The binder covered a surface of 7,8-dihydroneopterin aldolase from Oceanospirillaceae made up of a short helix with its flanking residues, a neighbouring strand and a loop near the C-terminus. All structures and binding outcomes described here were predicted by a computational model, and none was measured in an assay.

Target sequence: MDTIFIQGLRFDAIIGIYPQERIKKQPMVVDIEMATDIKPAALNNDLDSSINYAAVSEAVIQFCVAAEAELLETLAENLAEYLIREFNISGLRLSIGKPIAVPEAQLVGVKIARGICF

Starting sequence of the 74-residue minibinder: SEERDREELREAVEEILEEARKFSSPLLRKILKSYVAAYVRKYERGEMSAEDVIDYMYMHLAKLREEDEEEANQ

Here is the predicted structure of the unmutated complex.
Amino acid sequence: MDTIFIQGLRFDAIIGIYPQERIKKQPMVVDIEMATDIKPAALNNDLDSSINYAAVSEAVIQFCVAAEAELLETLAENLAEYLIREFNISGLRLSIGKPIAVPEAQLVGVKIARGICF
Amino acid sequence: SEERDREELREAVEEILEEARKFSSPLLRKILKSYVAAYVRKYERGEMSAEDVIDYMYMHLAKLREEDEEEANQ
């Protein structure tokens, strides 16, 4: 099973339950892997038979910024459901992280998989 | 300027460490001091601007102060 991936998608959003977190955006980092068969697009040079990673990236940013989520777990679940439905993704691996939550760490966050196993 | 940025960062660090000394929890005090050091290193390595380092350090101070107060009330 081939994948299309987006790694290190960085943007600012409201995330968290503390009063300071409700009013000041903080950086978020999203990684995505999407199950697909890249052969039809590669052989036919046909964008319509491939996942549009630019469109997925924009959708992720808009979704997370609009959500102003409290819990990463809830955001991750809702985002995965949305992407699967909107882009007809058969299998999805998704990480959402906060690079400033533990500054000694490169990233802390949640990682989920939905749809088919790949 | 870089010199003004360094001075503002130094002042913020001094203030935050003074507030950390007021914490009841030794663990939370240690955590905040560790975070401050980590952020200063990010600035020194050019990975983060002074403005962002200062903003994030104060966000952590506010969060950890609230946690410290909650623990003190138990």

In the starting model, the binder's second helix lay along the target loop spanning I100 to E104. Its third helix reached from that loop across target P27 and K24 to Q20 and Y18. Each mutant was built on the best design so far, called the baseline, and compared with it. All swaps were in the binder.

## Mutant 1: H60W

The first swap was H60W, in the third helix. It was predicted to hurt binding severely. The histidine had hydrogen-bonded to the backbone of target I100 and rested against A101, whereas the tryptophan mutant could not be placed reliably on the target. The larger ring probably could not fit so close to the loop while preserving that bond. H60 was retained.

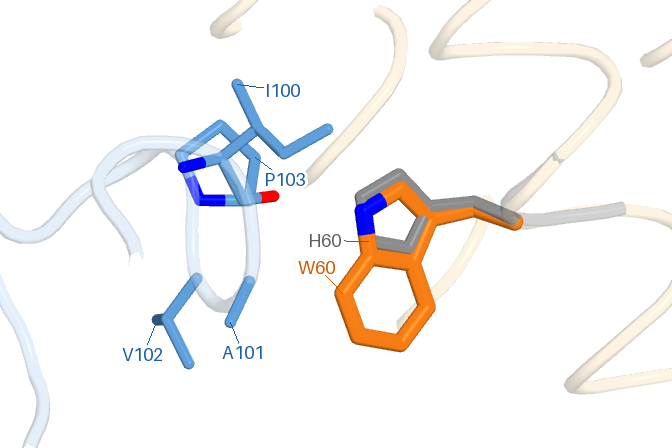
H60W laid onto the earlier design's pose near target I100, A101 and P103, with the old side chain in gray, the new one in orange and target residues in blue. Here and below, any dashes link polar atoms that lie close in one sampled model; only those that persist from model to model count as bonds in the text.

## Mutant 2: Y39L

When Y39L was introduced into the second helix, predicted binding improved. Leucine kept the tyrosine's contact with target P103 but gave up its hydrogen bond to the I100 backbone, and binder K42 lost its bond to the P103 backbone. In the third helix, D52 gained a salt bridge to target K24, Y56 met the same lysine, and M59 reached target Q20. A nonpolar side chain appeared sufficient beside the proline, and the smaller residue may have let the binder settle differently. Y39L entered the baseline.

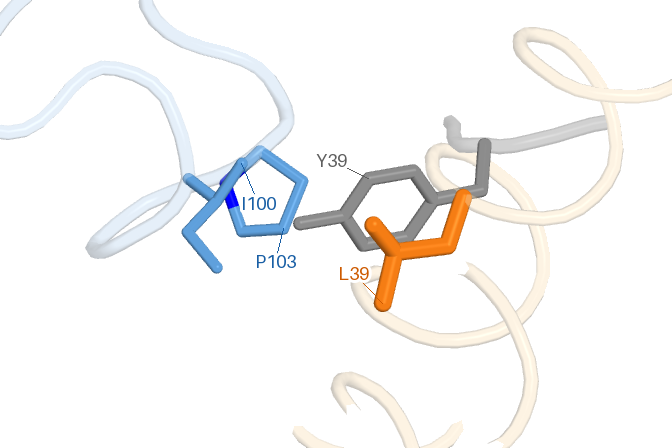
Y39L beside target I100 and P103.

## Mutant 3: A62G

For the A62G mutant, in the third helix, the modelled interface bound better. Alanine and glycine both only grazed target Q20. Elsewhere, binder E67 regained a hydrogen bond to target Y18 that the starting design had made, and Y56 drew away from target K24. Glycine usually destabilizes a helix, and these small changes did not clearly explain the gain, although removing the methyl group may have left more room for Q20. The swap was kept.

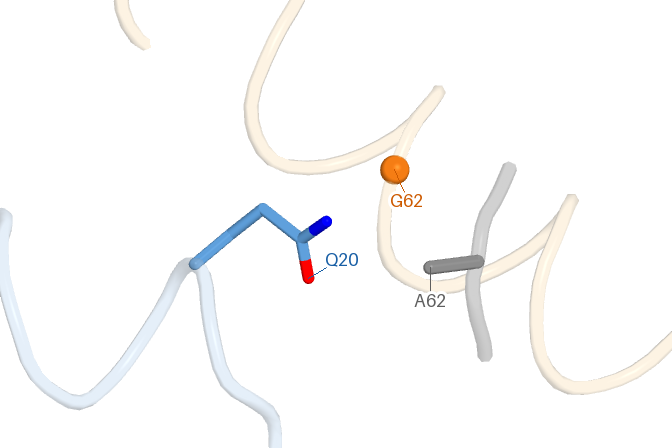
A62G next to target Q20.

## Mutant 4: Y35I

Next came Y35I, in the second helix. It was predicted to weaken binding greatly. The tyrosine had lain across target V102, P103 and E104, but isoleucine reached only P103. The shorter, branched side chain covered less of the loop, a loss that this baseline apparently could not absorb. The swap was dropped.

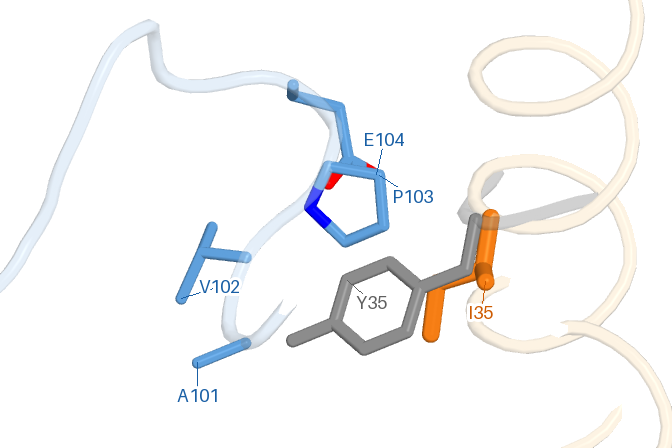
Y35I against the target loop from A101 to E104.

## Mutant 5: S34E + K63E

With S34E + K63E introduced into the second and third helices, respectively, predicted binding declined sharply. Binder S34 had hydrogen-bonded to target E104, while K63 had leaned on target Y18 and formed a salt bridge with E21. The model found no dependable arrangement for the mutant complex. Each swap put a negative charge where the partner had been a target glutamate, so repulsion was a likely cause, but their effects could not be separated. Neither was kept.

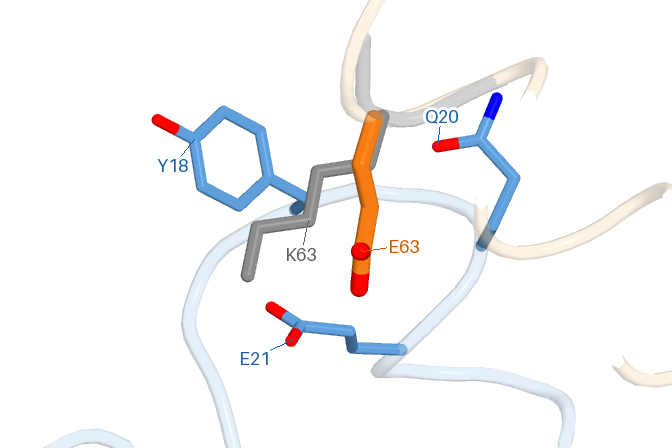
K63E laid onto the earlier design's pose near target Y18, Q20 and E21.

## Mutant 6: Y35L

For the Y35L mutant, computed binding was far worse. The tyrosine's contacts with target V102, P103 and E104 gave way to a complex whose geometry was uncertain. Together with the isoleucine result, this suggested that hydrophobicity alone could not replace the broad ring at this point on the second helix. The baseline was unchanged.

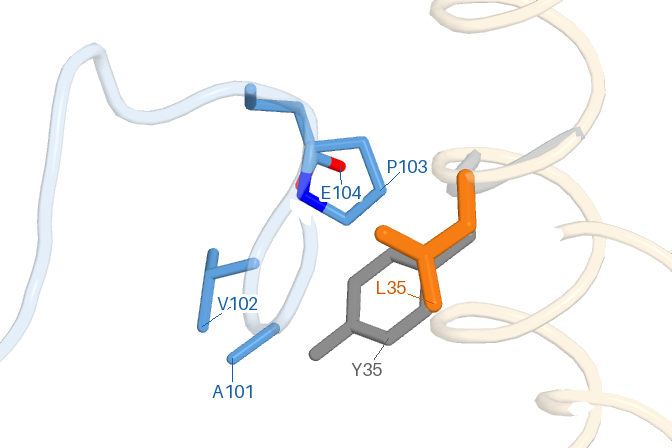
Y35L laid onto the earlier design's pose beside target V102, P103 and E104.

## Mutant 7: E67Q

The next swap was E67Q, late in the third helix. It left predicted binding about the same. Glutamine preserved the hydrogen bond to target Y18, though it no longer nestled against that residue. An amide can bond to a tyrosine hydroxyl much as a carboxylate does, so the charge seemed dispensable. E67 stayed.

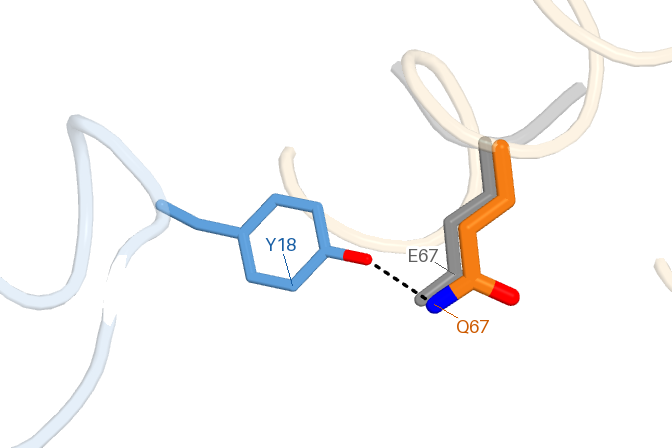
E67Q beside target Y18.

## Mutant 8: Y56R

When Y56R was placed in the third helix, predicted binding fell steeply. The tyrosine had lain against target P27 and I100, linking the strand and the loop, and the arginine mutant yielded no trustworthy placement. A flexible, charged side chain was probably a poor match for this nonpolar patch, particularly with target K24 nearby. Y56 was retained.

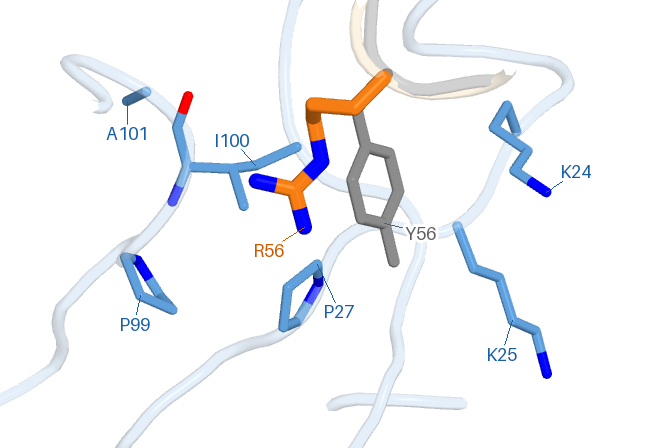
Y56R laid onto the earlier design's pose near target K24, P27 and I100.

## Mutant 9: K42R + K63I

For K42R + K63I, the interface was predicted to bind better. In the second helix, K42 had only brushed target P103, whereas arginine hydrogen-bonded to the backbone of P99, P103 and A105. Its guanidinium group is well suited to gathering exposed carbonyls in a loop. In the third helix, isoleucine gave up the lysine's salt bridge to target E21 but lay against Y18, Q20 and E21. Either change could have contributed, and both joined the baseline.

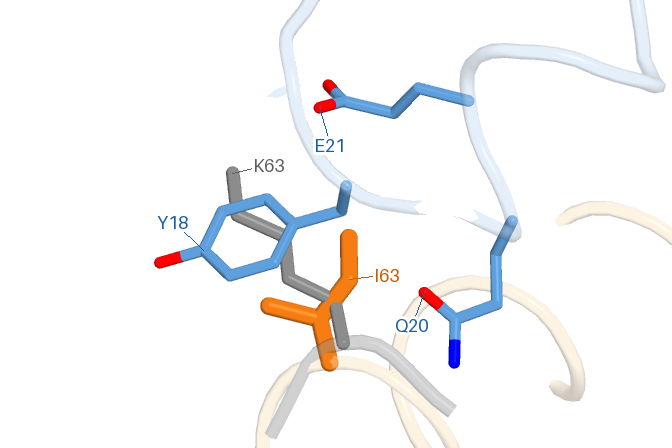
K63I among target Y18, Q20 and E21.

## Mutant 10: Y35I + M48Y

This mutant paired Y35I with M48Y, in the loop between the second and third helices. The combination was predicted to help binding. As before, I35 contacted only target P103. However, where methionine had just skimmed target I100, Y48 lay against R10, P27 and I100 and hydrogen-bonded to R10. Binder R42 also settled against target P103, while M59 lost contact with target Q26, I63 with E21, and E67 its bond to Y18.

Because Y35I alone had been strongly unfavorable, the new tyrosine plausibly compensated for it. That remained an inference, since the baseline had meanwhile acquired R42 and I63. Both swaps were carried forward.

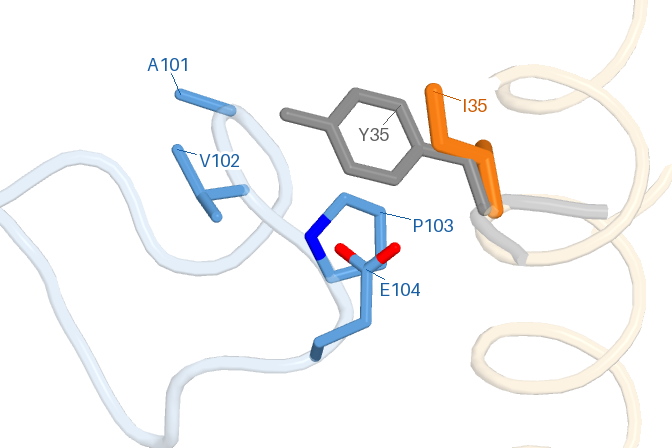
Y35I alongside target V102, P103 and E104.

## Mutant 11: A38L + Y48R

On introduction of A38L + Y48R, modelled binding declined greatly. A38, in the second helix, had fitted against target P103 and E104, and Y48 had engaged R10, P27 and I100. The mutant's position on the target could not be predicted with confidence. Leucine may have crowded the target loop, and arginine would have brought a like charge toward R10, but neither swap was tested alone. Both were discarded.

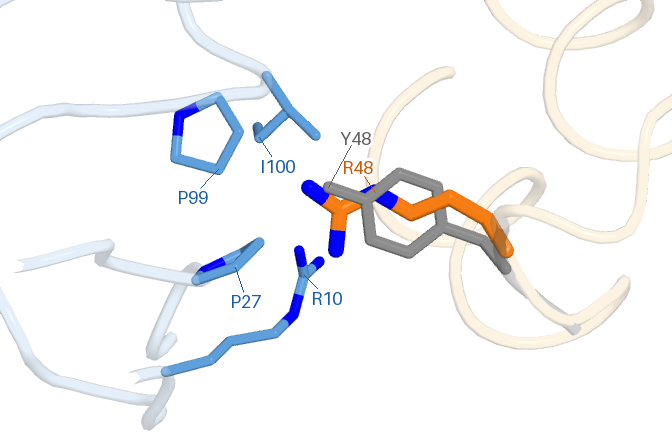
Y48R laid onto the earlier design's pose near target R10, P27 and I100.

## Mutant 12: Y48D + G62Q

For Y48D + G62Q, predicted binding was much worse. Aspartate formed a salt bridge with target R10 but lost the tyrosine's contacts with P27 and I100. At position 62, the backbone hydrogen bond that glycine was by then making to target Q20 gave way to simple contact from glutamine. Binder R42 lost its bonds to the P99 and P103 backbone and its close fit against P103, ending up near the like charge of target R10. The new salt bridge evidently did not offset these combined losses, and the baseline stood.

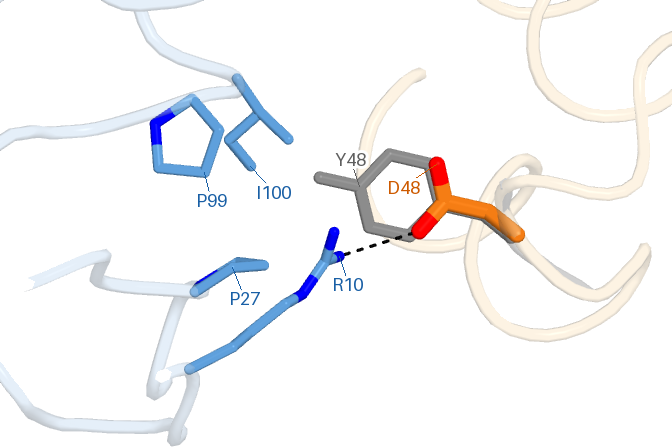
Y48D near target R10, P27 and I100.

## Mutant 13: E67Q

E67Q was then tested on the updated baseline. It again made no appreciable difference to predicted binding. This time neither glutamate nor glutamine held a persistent contact with the target, consistent with a peripheral role for this part of the third helix. E67 remained.

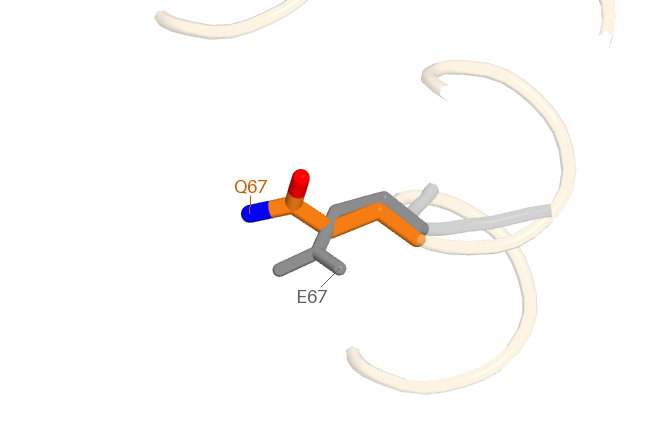
E67Q, with no target residue close enough to be drawn.

## Mutant 14: I35R + L39F

When I35R + L39F was introduced into the second helix, computed binding improved. R35 maintained contact with target P103 and added a hydrogen bond to E104 involving the backbone. F39 reached both target I100 and P103, where leucine had met only the proline. Binder Y48 lost contact with target P27, and H60 with P103. Arginine's long chain and polar tip plausibly suited the acidic end of the loop, and the phenyl ring its nonpolar part, although their separate contributions were unknown. Both swaps entered the baseline.

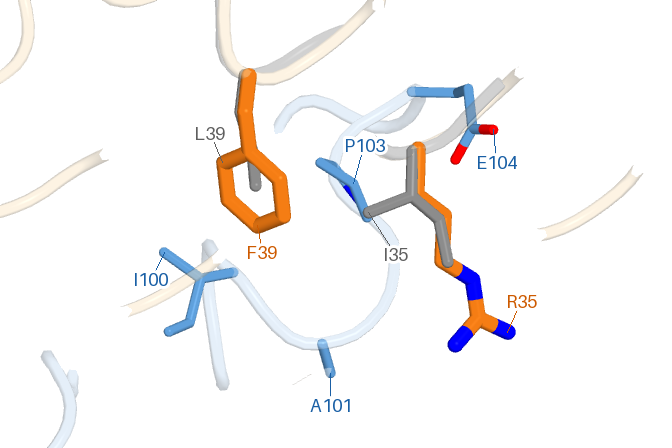
I35R + L39F against target I100, A101, P103 and E104.

## Mutant 15: G62T + I63N

For G62T + I63N, in the third helix, the interface was predicted to bind worse. Threonine touched target Q20 but lacked glycine's backbone hydrogen bond to it. Asparagine kept the contacts with target Y18 and Q20 and bonded to the Q20 backbone, and binder M59 also reached Q20. Farther away, binder R35 lost its bond to E104, R42 its snug contact with P103, and D55 its close fit against K24. Added bulk at position 62 or added polarity at 63 may have shifted the binder at the expense of these contacts. Neither swap was kept.

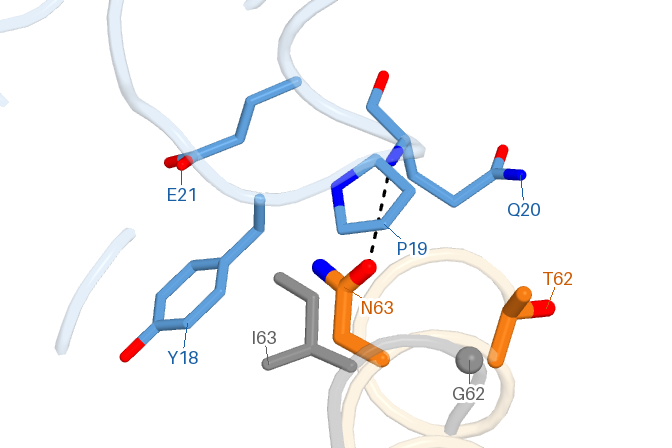
G62T + I63N near target Y18, P19, Q20 and E21.

## Mutant 16: D55N + E66V

The next pair was D55N + E66V, both in the third helix. It left predicted binding essentially unchanged. Asparagine lost the aspartate's salt bridge to target K24 and made no lasting contact, while valine merely grazed target Q20, to which E66 had hydrogen-bonded. Binder R35 also lost its bond to target E104. These polar interactions may have been worth little in competition with water. The baseline was retained.

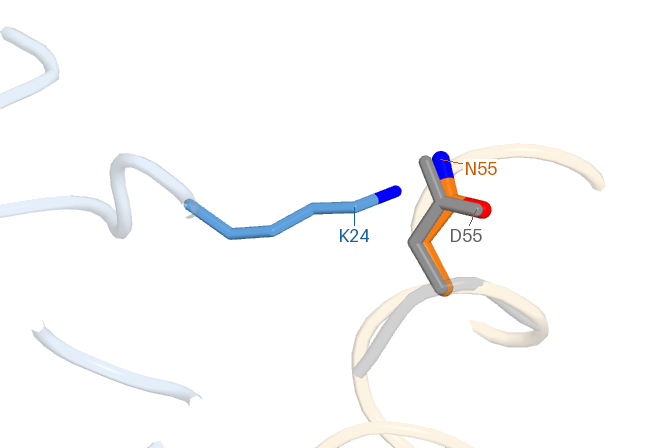
D55N beside target K24.

## Mutant 17: F39S + D55A

With F39S + D55A introduced, predicted binding declined. In the second helix, serine scarcely reached target P103 and no longer covered I100. In the third, alanine lost the salt bridge and most of the contact with target K24. New contacts from binder H60 to target P103 and from E66 to P19 did not compensate. Since loss of the salt bridge had been tolerated in the preceding mutant, removal of the phenyl ring was the likelier cause, though it was not isolated. Both swaps were dropped.

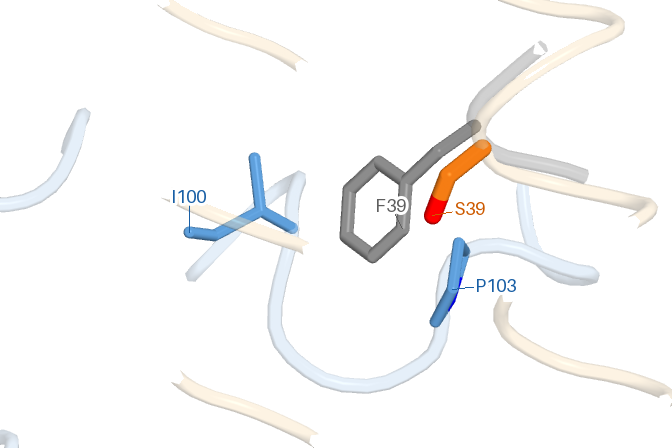
F39S beside target I100 and P103.

## Final design

The best design overall was mutant 14, which differed from the start by Y35R + Y39F + K42R + M48Y + A62G + K63I. It was predicted to bind far better than the starting design, and its interface was modelled with confidence.

Final sequence: SEERDREELREAVEEILEEARKFSSPLLRKILKSRVAAFVRRYERGEYSAEDVIDYMYMHLGILREEDEEEANQ

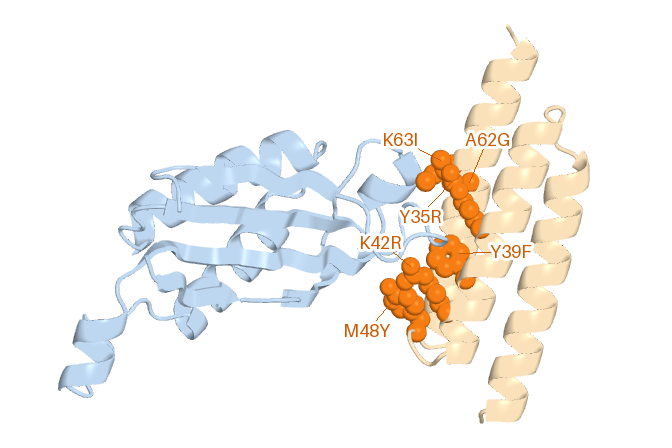
The whole final complex, with the target in pale blue, the binder in pale orange and the side chains that differ from the start as orange spheres.

## What the predictions favored

The predictions favored close coverage of the target loop from P99 to A105, combining nonpolar contact at I100 and P103 with hydrogen bonds to the exposed backbone. On the binder, this meant histidine at 60, arginine at 42, a sizeable hydrophobic residue such as phenylalanine or leucine at 39, small residues at 34 and 38, and a long side chain such as tyrosine or arginine at 35. Tyrosines at 48 and 56 suited the patch formed by target R10, P27 and I100. Near target Y18 and Q20, glycine at 62 and isoleucine at 63 were preferred. The charges at 55, 66 and 67 appeared to matter little. Several of these preferences rested on paired swaps and were correspondingly less certain.

The predictions disfavored tryptophan at 60, charged replacements for the tyrosines at 48 and 56, and acidic residues facing target E21 and E104. Mutants that enlarged position 38 or 62, or cut 39 down to serine, also fared worse. Isoleucine or leucine at 35 was unfavorable as a lone swap, and isoleucine was tolerated there only once the binder had gained contacts elsewhere.